# A nanobody at the aromatic pocket of FKBP9

A loop tyrosine, standing beside a pocket lined with other aromatic rings, marked this site on the FKBP-type domain of bovine FKBP9, a peptidyl-prolyl isomerase. All structures and binding outcomes here came from computed predictions, with nothing measured.

Target: GDFLRYHYNGTLLDGTFFDSSYSRNRTFDTYIGQGYVIPGIDEGLLGVCIGEKRRIVVPPHLGYGEEGRGNIPGSAVLVFDIHVIDFH

Starting nanobody: QVQLQESGGGLVQAGGSLRLSCAASGTNLRIYSVGWYRQAPGKERELVAGISPRGRTDYADSVKGRFTISRDNAKNTVYLQMNSLKPEDTAVYYCAVERGGIGRDSDDYDYWGQGTQVTVSS

Folding the sequences together gives this model.
């Protein structure tokens, strides 16, 4: 499906935490493949199954580039650990 | 620039009702989860109700059956209908658009309103 319900943990390549859906105590429910999430995630979640745990490593050009975002520094490689709960 | 404006708070007697509104500009609420949160003095902020892009709702146990979250995408607004209000519901209520540390834009992760006070008198 093109609408996913999932949990994620986001860390930098060195393991430094930057964000998590678990910190909000709610799944993150997003459209996928429509450019609402970073390209590395739009592409990295293709073909997922319900219940699947997937690690997606996102290079900067598919993430937040040289500028970064908030506590994500510029030119960062991002590591997302995804647990797919449901999709539609 | 994303902006959220809460309205509809105020003073109400126990047993009464209020409807809070969260109007957004600079983002489309139809594509993100939106949460209502509250914080009473000396307490941690807590989720009250949330709504996903396709309408899945979540409620804190303390408000379930009394509060209803809804969304009007045409007005880019999320509502919190609060019925059977109790003094324990007294708090500043905030709405948040939850874009996350995974969202496409380079802006902040989540956007928060400035809050609206709800005071329930006995």
């Amino acid at each position: 499906g093109d609408f996913l319900r999932y949990h994620y943990n986001g860390t930098l390549l060195d393991g430094t935490f930057f964000d998590s859906s678990y910190s909000r105590n709610r799944t993150f429910d997003t459209y996928i493949g429509q450019g609402y999430v970073i390209p590395g995630i739009d592409e990295g979640l293709l073909g997922v199954c319900i219940g699947e745990k997937r690690r997606i490593v996102v290079p900067p050009h598919l993430g937040y580039g040289e500028e970064g975002r908030g506590n994500i520094p510029g030119s960062a490689v991002l590591v997302f650990d995804i647990h797919v709960i449901d999709f539609h | 620039q994303v902006q959220l404006q809460e309205s509809g708070g105020g003073l109400v007697q126990a047993g009464g009702s209020l409807r809070l509104s969260c109007a957004a500009s600079g983002t489309n609420l139809r594509i993100y989860s939106v949460g209502w949160y509250r914080q009473a003095p000396g307490k941690e902020r807590e989720l009250v109700a949330g709504i996903s892009p396709r309408g899945r709702t979540d409620y804190a146990d303390s408000v379930k059956g009394r509060f209803t979250i809804s969304r009007d995408n045409a007005k880019n607004t999320v509502y919190l209908q609060m019925n059977s209000l109790k003094p324990e519901d007294t708090a500043v209520y905030y709405c948040a658009v939850e874009r996350g540390g995974i969202g496409r834009d380079s802006d902040d992760y989540d956007y928060w309103g400035q809050g609206t006070q709800v005071t329930v008198s006995s």

Numbering runs sequentially along each chain rather than by an antibody scheme. Each candidate carried mutations in the nanobody and was compared with the template, the best design up to that point.

## The base and turn of CDR3

The first candidate changed serine 33 to glutamine and glutamate 98 to tryptophan, and was predicted to bind far more weakly. Ser33 had only grazed the target's Arg26 and Asp29, whereas Glu98 had formed a salt bridge with Arg26. The mutant could not be placed reliably, but an uncharged indole could not have preserved that bridge.

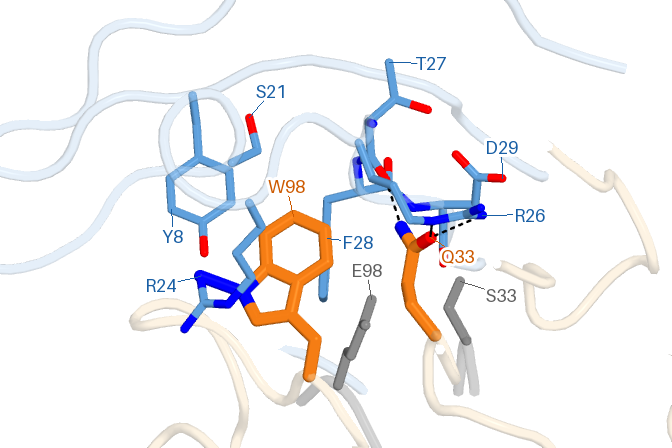
Glutamate 98 to tryptophan and serine 33 to glutamine near target Arg24, Arg26 and Asp29, with old side chains gray, new ones orange and target residues blue. Here and below, any dashes link polar atoms that lie close in one sampled model; a bond that most other predictions lack is treated as absent in the text.

Glycine 100 to alanine, with serine 106 to glycine, was expected to hurt badly. The Gly100 backbone had hydrogen-bonded to the target's Arg69, which Ser106 merely brushed. No dependable complex emerged; both mutations altered backbone freedom and may have disturbed the shape of CDR3.

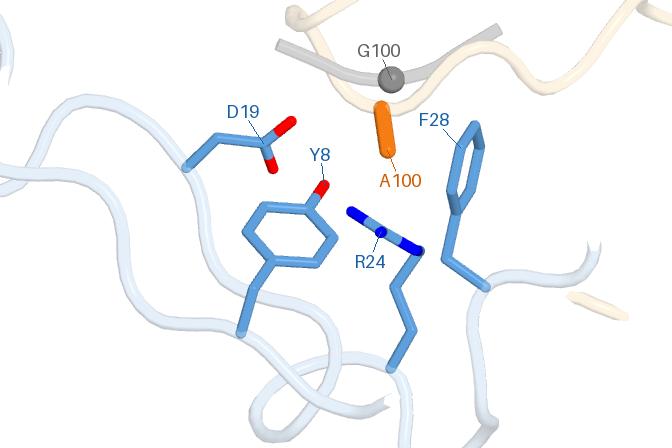
Glycine 100 to alanine near target Tyr8, Asp19, Arg24 and Phe28.

Glycine 101 to tyrosine and arginine 104 to asparagine were together expected to enhance affinity. Gly101 had offered only backbone hydrogen bonds, to the target's Tyr8 and Asp19. Tyr101 lay against target Phe18, Asp19 and the loop from Arg69 to Ile72, bonding to the Asn71 backbone and, through its own backbone, to Asp19 and Tyr64. It took over much of the surface formerly covered by the nanobody's Tyr109.

Asn104 kept the arginine's backbone bond to target Tyr36, exchanged contact with Pro39 for Ile38, and added a bond to the Gly35 backbone. The nanobody's Tyr32 also gained a bond to the Tyr36 backbone. Either mutation could have supplied the benefit, and both entered the template.

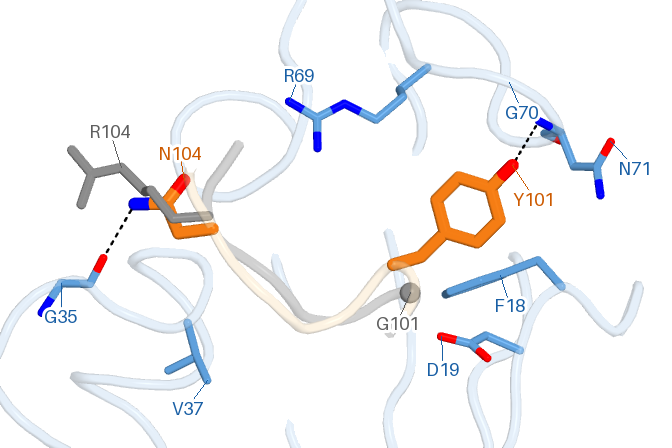
Glycine 101 to tyrosine and arginine 104 to asparagine among target Phe18, Asp19, Gly35, Val37, Arg69 and Asn71.

## The rim at the target's Tyr36 and Arg69

For isoleucine 31 to tyrosine with serine 106 to proline, the predicted effect was negative. The new ring retained contact with target Tyr36 and reached the target's own Tyr31, while Pro106 just skimmed Arg69. The neighboring nanobody Tyr32 lost its bond to the Tyr36 backbone, perhaps displaced by the added bulk.

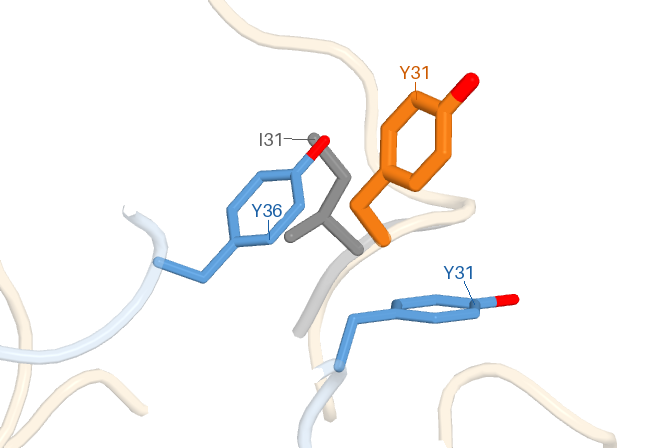
Isoleucine 31 to tyrosine beside target Tyr31 and Tyr36.

Valine 34 to threonine, again with serine 106 to proline, was predicted to bind more tightly. Neither original residue had held a steady contact. Thr34 only approached the target's Arg26, but the Pro106 backbone now hydrogen-bonded to Arg69. The nanobody's Tyr101 traded contact with target Gly70 for Tyr64, and its Tyr109 bonded to Asp19. Proline may have steadied the loop, although its earlier pairing showed that it did not guarantee a gain. Both mutations were carried forward.

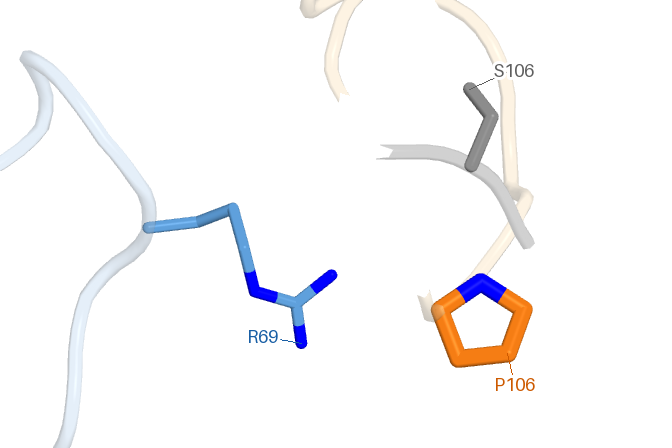
Serine 106 to proline near target Arg69, with the old binder laid onto the new pose.

## The pocket and the surrounding strands

Aspartate 58 to arginine and isoleucine 102 to leucine were expected to reduce affinity sharply. Asp58 had formed a salt bridge with target Arg26, and Ile102 had filled the pocket of Tyr6, Tyr8, Phe28, Ile41 and Phe80. The mutant's position was uncertain. Charge repulsion was a plausible cause, so leucine's fit in the pocket remained an open question.

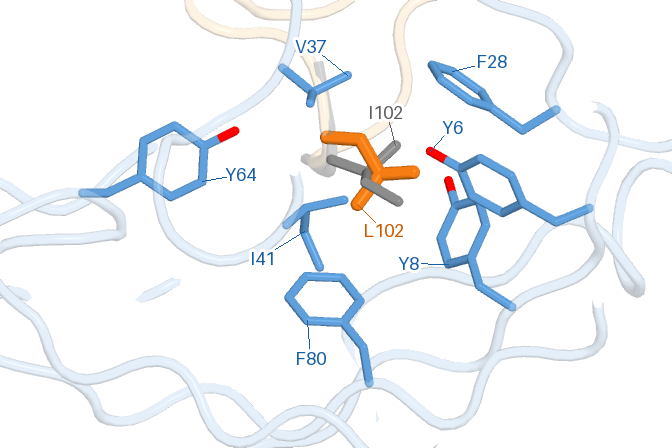
Isoleucine 102 to leucine among target Tyr6, Tyr8, Phe28, Ile41 and Phe80.

A large predicted loss followed threonine 34 to glutamate with glycine 100 to alanine. Thr34 had lain at the fringe of target Arg26, and Gly100 close to Tyr8, Asp19, Arg24 and Tyr64. Like the earlier Ala100 candidate, this one found no reliable placement, suggesting little room for even a methyl group there.

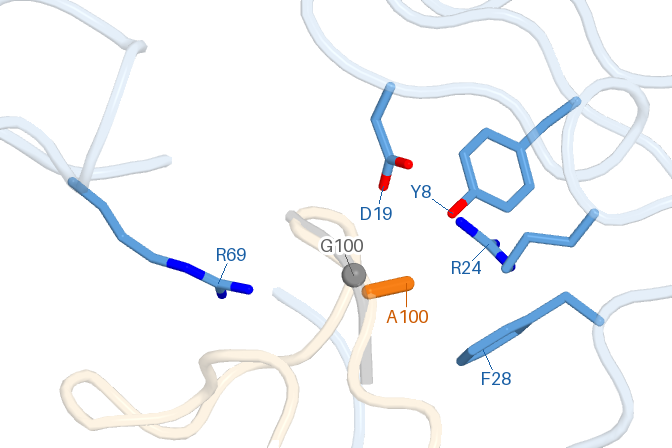
Glycine 100 to alanine near target Tyr8, Asp19, Arg24, Phe28 and Arg69.

Proline 53 to asparagine, with proline 106 to aspartate, was expected to hurt greatly. Pro53 had rested on the target's Phe3 and Asp29, and Pro106 had bonded to Arg69. The new contacts could not be established, but removing the prolines may have loosened both CDR2 and CDR3.

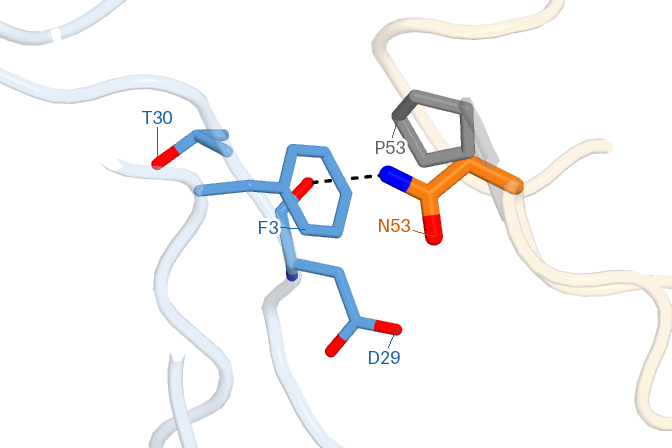
Proline 53 to asparagine beside target Phe3, Asp29 and Thr30.

## The target loops on either side of CDR3

With threonine 34 to glutamine and tyrosine 101 to glutamine, the predicted effect was strongly negative. Gln34 gained a backbone bond to target Arg26. Gln101 bonded to Asn71 and the Arg69 backbone, but lacked the ring's packing against Tyr64, Arg69 and Asn71, and the nanobody's Tyr109 left Asp19. New polar bonds apparently could not replace that broad contact.

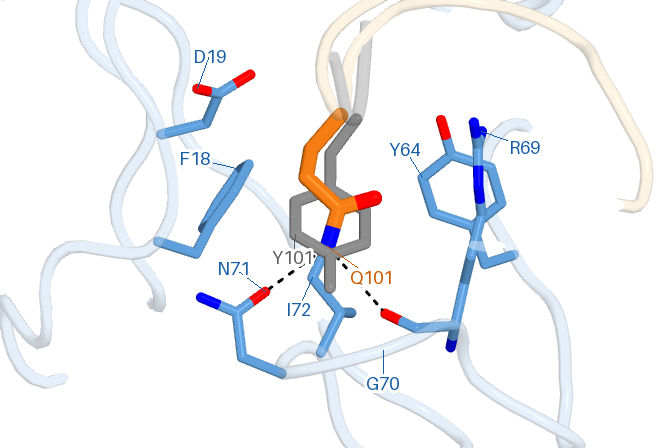
Tyrosine 101 to glutamine among target Phe18, Asp19, Tyr64 and Arg69 through Ile72.

The candidate bearing arginine 54 to valine and asparagine 104 to valine was predicted to bind much more weakly. Val54 still touched target Phe3 but lost the hydrogen bond to target Tyr31. Val104 kept its packing and backbone pairing with Tyr36 but lost the bond to Gly35. Each valine thus preserved nonpolar contact while removing a polar link, which probably mattered.

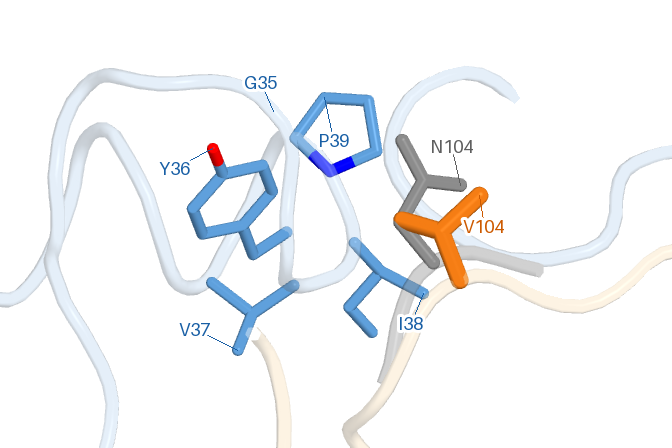
Asparagine 104 to valine against target Gly35 through Pro39.

Serine 33 to alanine with tyrosine 101 to phenylalanine was expected to reduce affinity severely. Position 33 remained marginal to target Arg26. Phe101 retained much of the packing, though not against Tyr64 or Asn71, and lacked the hydroxyl needed to bond to the Asn71 backbone. Hydrogen bonds shifted along CDR3, with Pro106 and Tyr109 losing theirs. The hydroxyl may have fixed the ring's position, although Ala33 could have contributed.

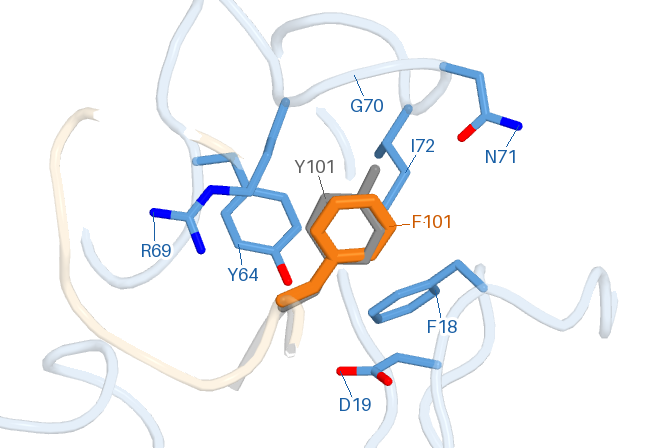
Tyrosine 101 to phenylalanine among target Phe18, Asp19, Tyr64 and Arg69 through Ile72.

Threonine 34 to isoleucine and aspartate 107 to arginine were expected to hurt. Before and after, these positions made only glancing contact with target Arg26 and Arg69, respectively. The nanobody's Tyr101 lost packing against target Tyr64 and Asn71, while backbone bonds to Arg69 appeared nearby. Added positive charge near Arg69 may have been unfavorable, but the contacts gave no clear explanation.

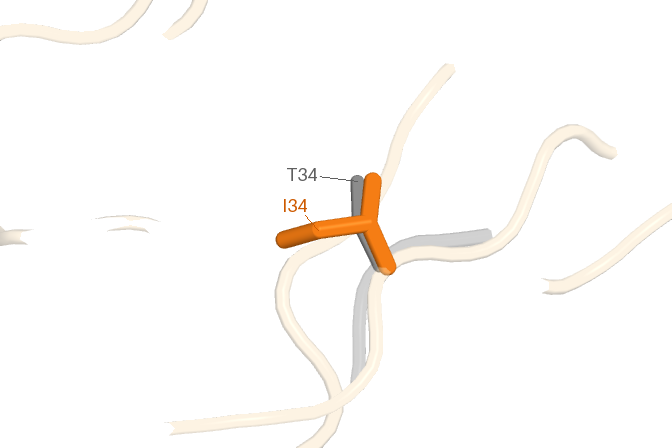
Threonine 34 to isoleucine, with no target residue close enough to be drawn.

## CDR1, CDR2 and the edges of the footprint

Predicted affinity fell steeply with tyrosine 32 to arginine and proline 53 to threonine. Tyr32 had lain against the target's Phe28 and Tyr36 while bonding to the Tyr36 backbone, and Pro53 had covered Phe3. No trustworthy arrangement was found, possibly because a charged chain and a small alcohol suited these aromatic surfaces poorly.

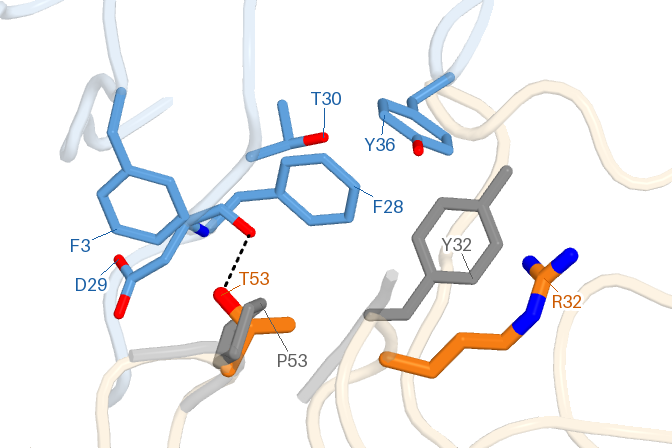
Proline 53 to threonine and tyrosine 32 to arginine near target Phe3, Phe28, Asp29 and Tyr36.

Aspartate 58 to asparagine, combined with tyrosine 109 to aspartate, was predicted to bind more weakly. Asn58 reduced the salt bridge with target Arg26 to a hydrogen bond. Asp109 made no lasting contact where tyrosine had packed against and bonded to target Asp19, a carboxylate that would tend to repel it. Either loss could have accounted for the result.

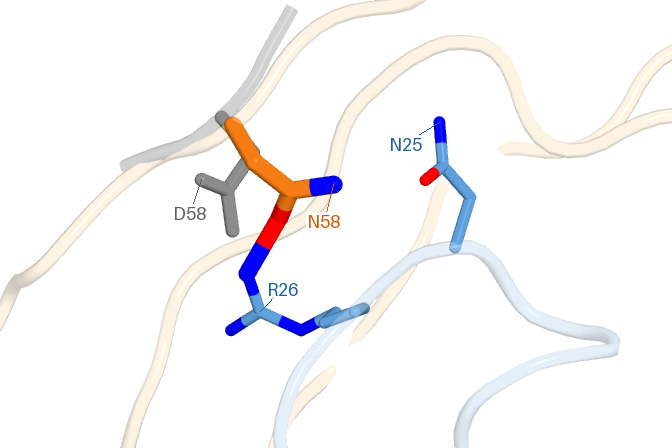
Aspartate 58 to asparagine beside target Asn25 and Arg26.

Proline 53 to lysine with arginine 54 to valine had a large negative predicted effect. Both original residues had leaned on target Phe3, and Arg54 had bonded to target Tyr31. The complex could not be modelled with confidence. Every candidate lacking Pro53 shared that problem, hinting that its rigid ring supported CDR2.

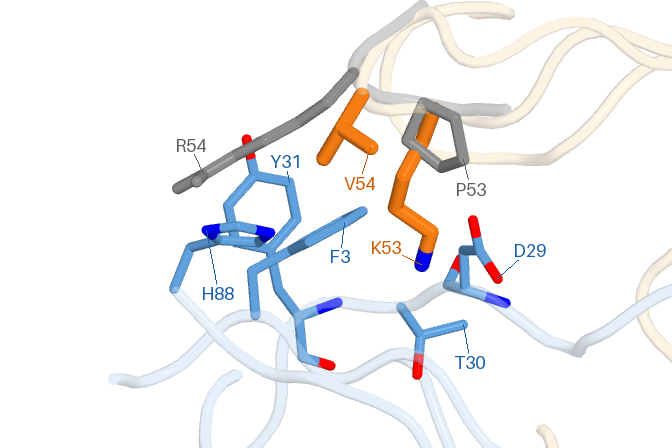
Proline 53 to lysine and arginine 54 to valine near target Phe3, Asp29 and Tyr31, with the variant laid onto the earlier design's pose.

Aspartate 58 to serine and tyrosine 101 to serine were expected to reduce affinity greatly. Ser58 scarcely reached target Arg26, and the salt bridge vanished. Ser101 bonded to Asp19 and still touched Phe18, but no longer reached the loop from Arg69 to Ile72. The nanobody's Tyr109 returned to that loop, apparently without making up the deficit.

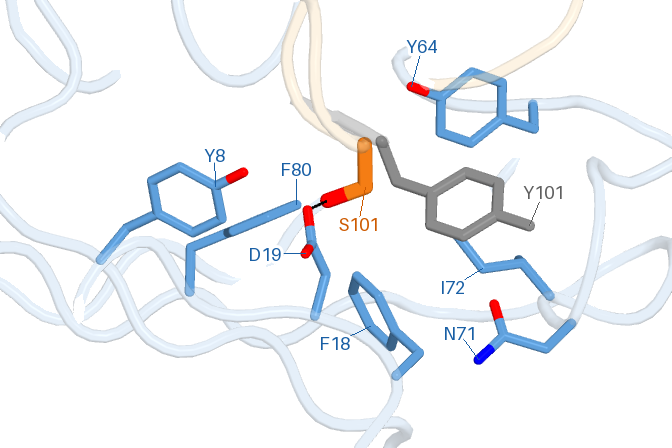
Tyrosine 101 to serine among target Phe18, Asp19, Tyr64, Asn71 and Ile72.

For isoleucine 31 to methionine with glycine 103 to alanine, weaker binding was predicted. Met31 still met target Tyr36, and Ala103 kept the backbone bond to Tyr64. Only the packing of the nanobody's Tyr101 against Tyr64 disappeared, so the contacts explained little.

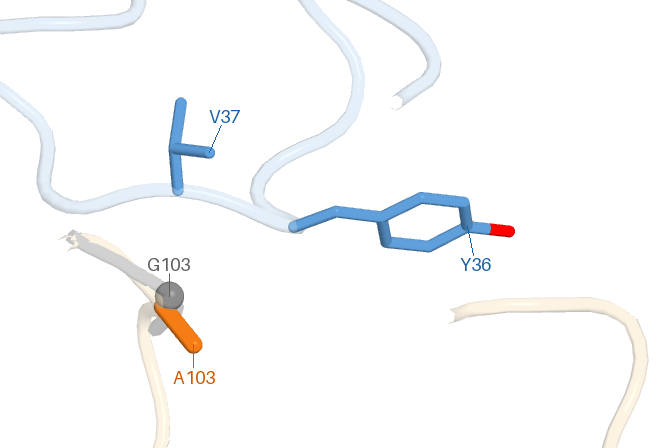
Glycine 103 to alanine near target Tyr36 and Val37.

## The interface as a whole

The best design carried valine 34 to threonine, glycine 101 to tyrosine, arginine 104 to asparagine and serine 106 to proline. It was predicted to bind far more tightly than the starting nanobody, with moderate confidence in the modelled interface.

Final nanobody: QVQLQESGGGLVQAGGSLRLSCAASGTNLRIYSTGWYRQAPGKERELVAGISPRGRTDYADSVKGRFTISRDNAKNTVYLQMNSLKPEDTAVYYCAVERGYIGNDPDDYDYWGQGTQVTVSS

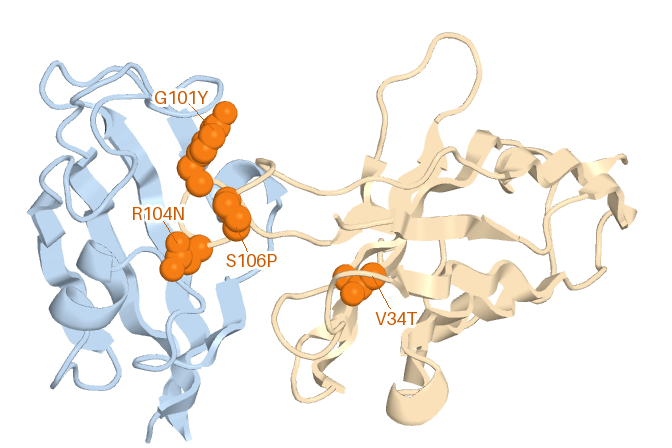
The whole final complex, with the target pale blue, the binder pale orange and side chains that differ from the start as orange spheres.

Because mutations came in pairs, individual preferences remained inferences. The predictions favored a CDR3 with hydrophobic Ile102 in the target's aromatic pocket, flanked by Tyr101, whose ring and hydroxyl engaged the Asn71 loop, and Asn104, whose amide reached the Gly35 backbone. They favored glycines at nanobody positions 100 and 103, and Pro106 in combination with Thr34.

Around this core, the models favored acidic residues at nanobody positions 58 and 98 facing target Arg26, tyrosine at 109 against target Asp19, Ile31 and Tyr32 against target Tyr36, and Pro53 and Arg54 over target Phe3. They argued against extra bulk at the CDR3 glycines, positive charge facing the target's arginines, and replacements that kept packing but gave up a hydrogen bond.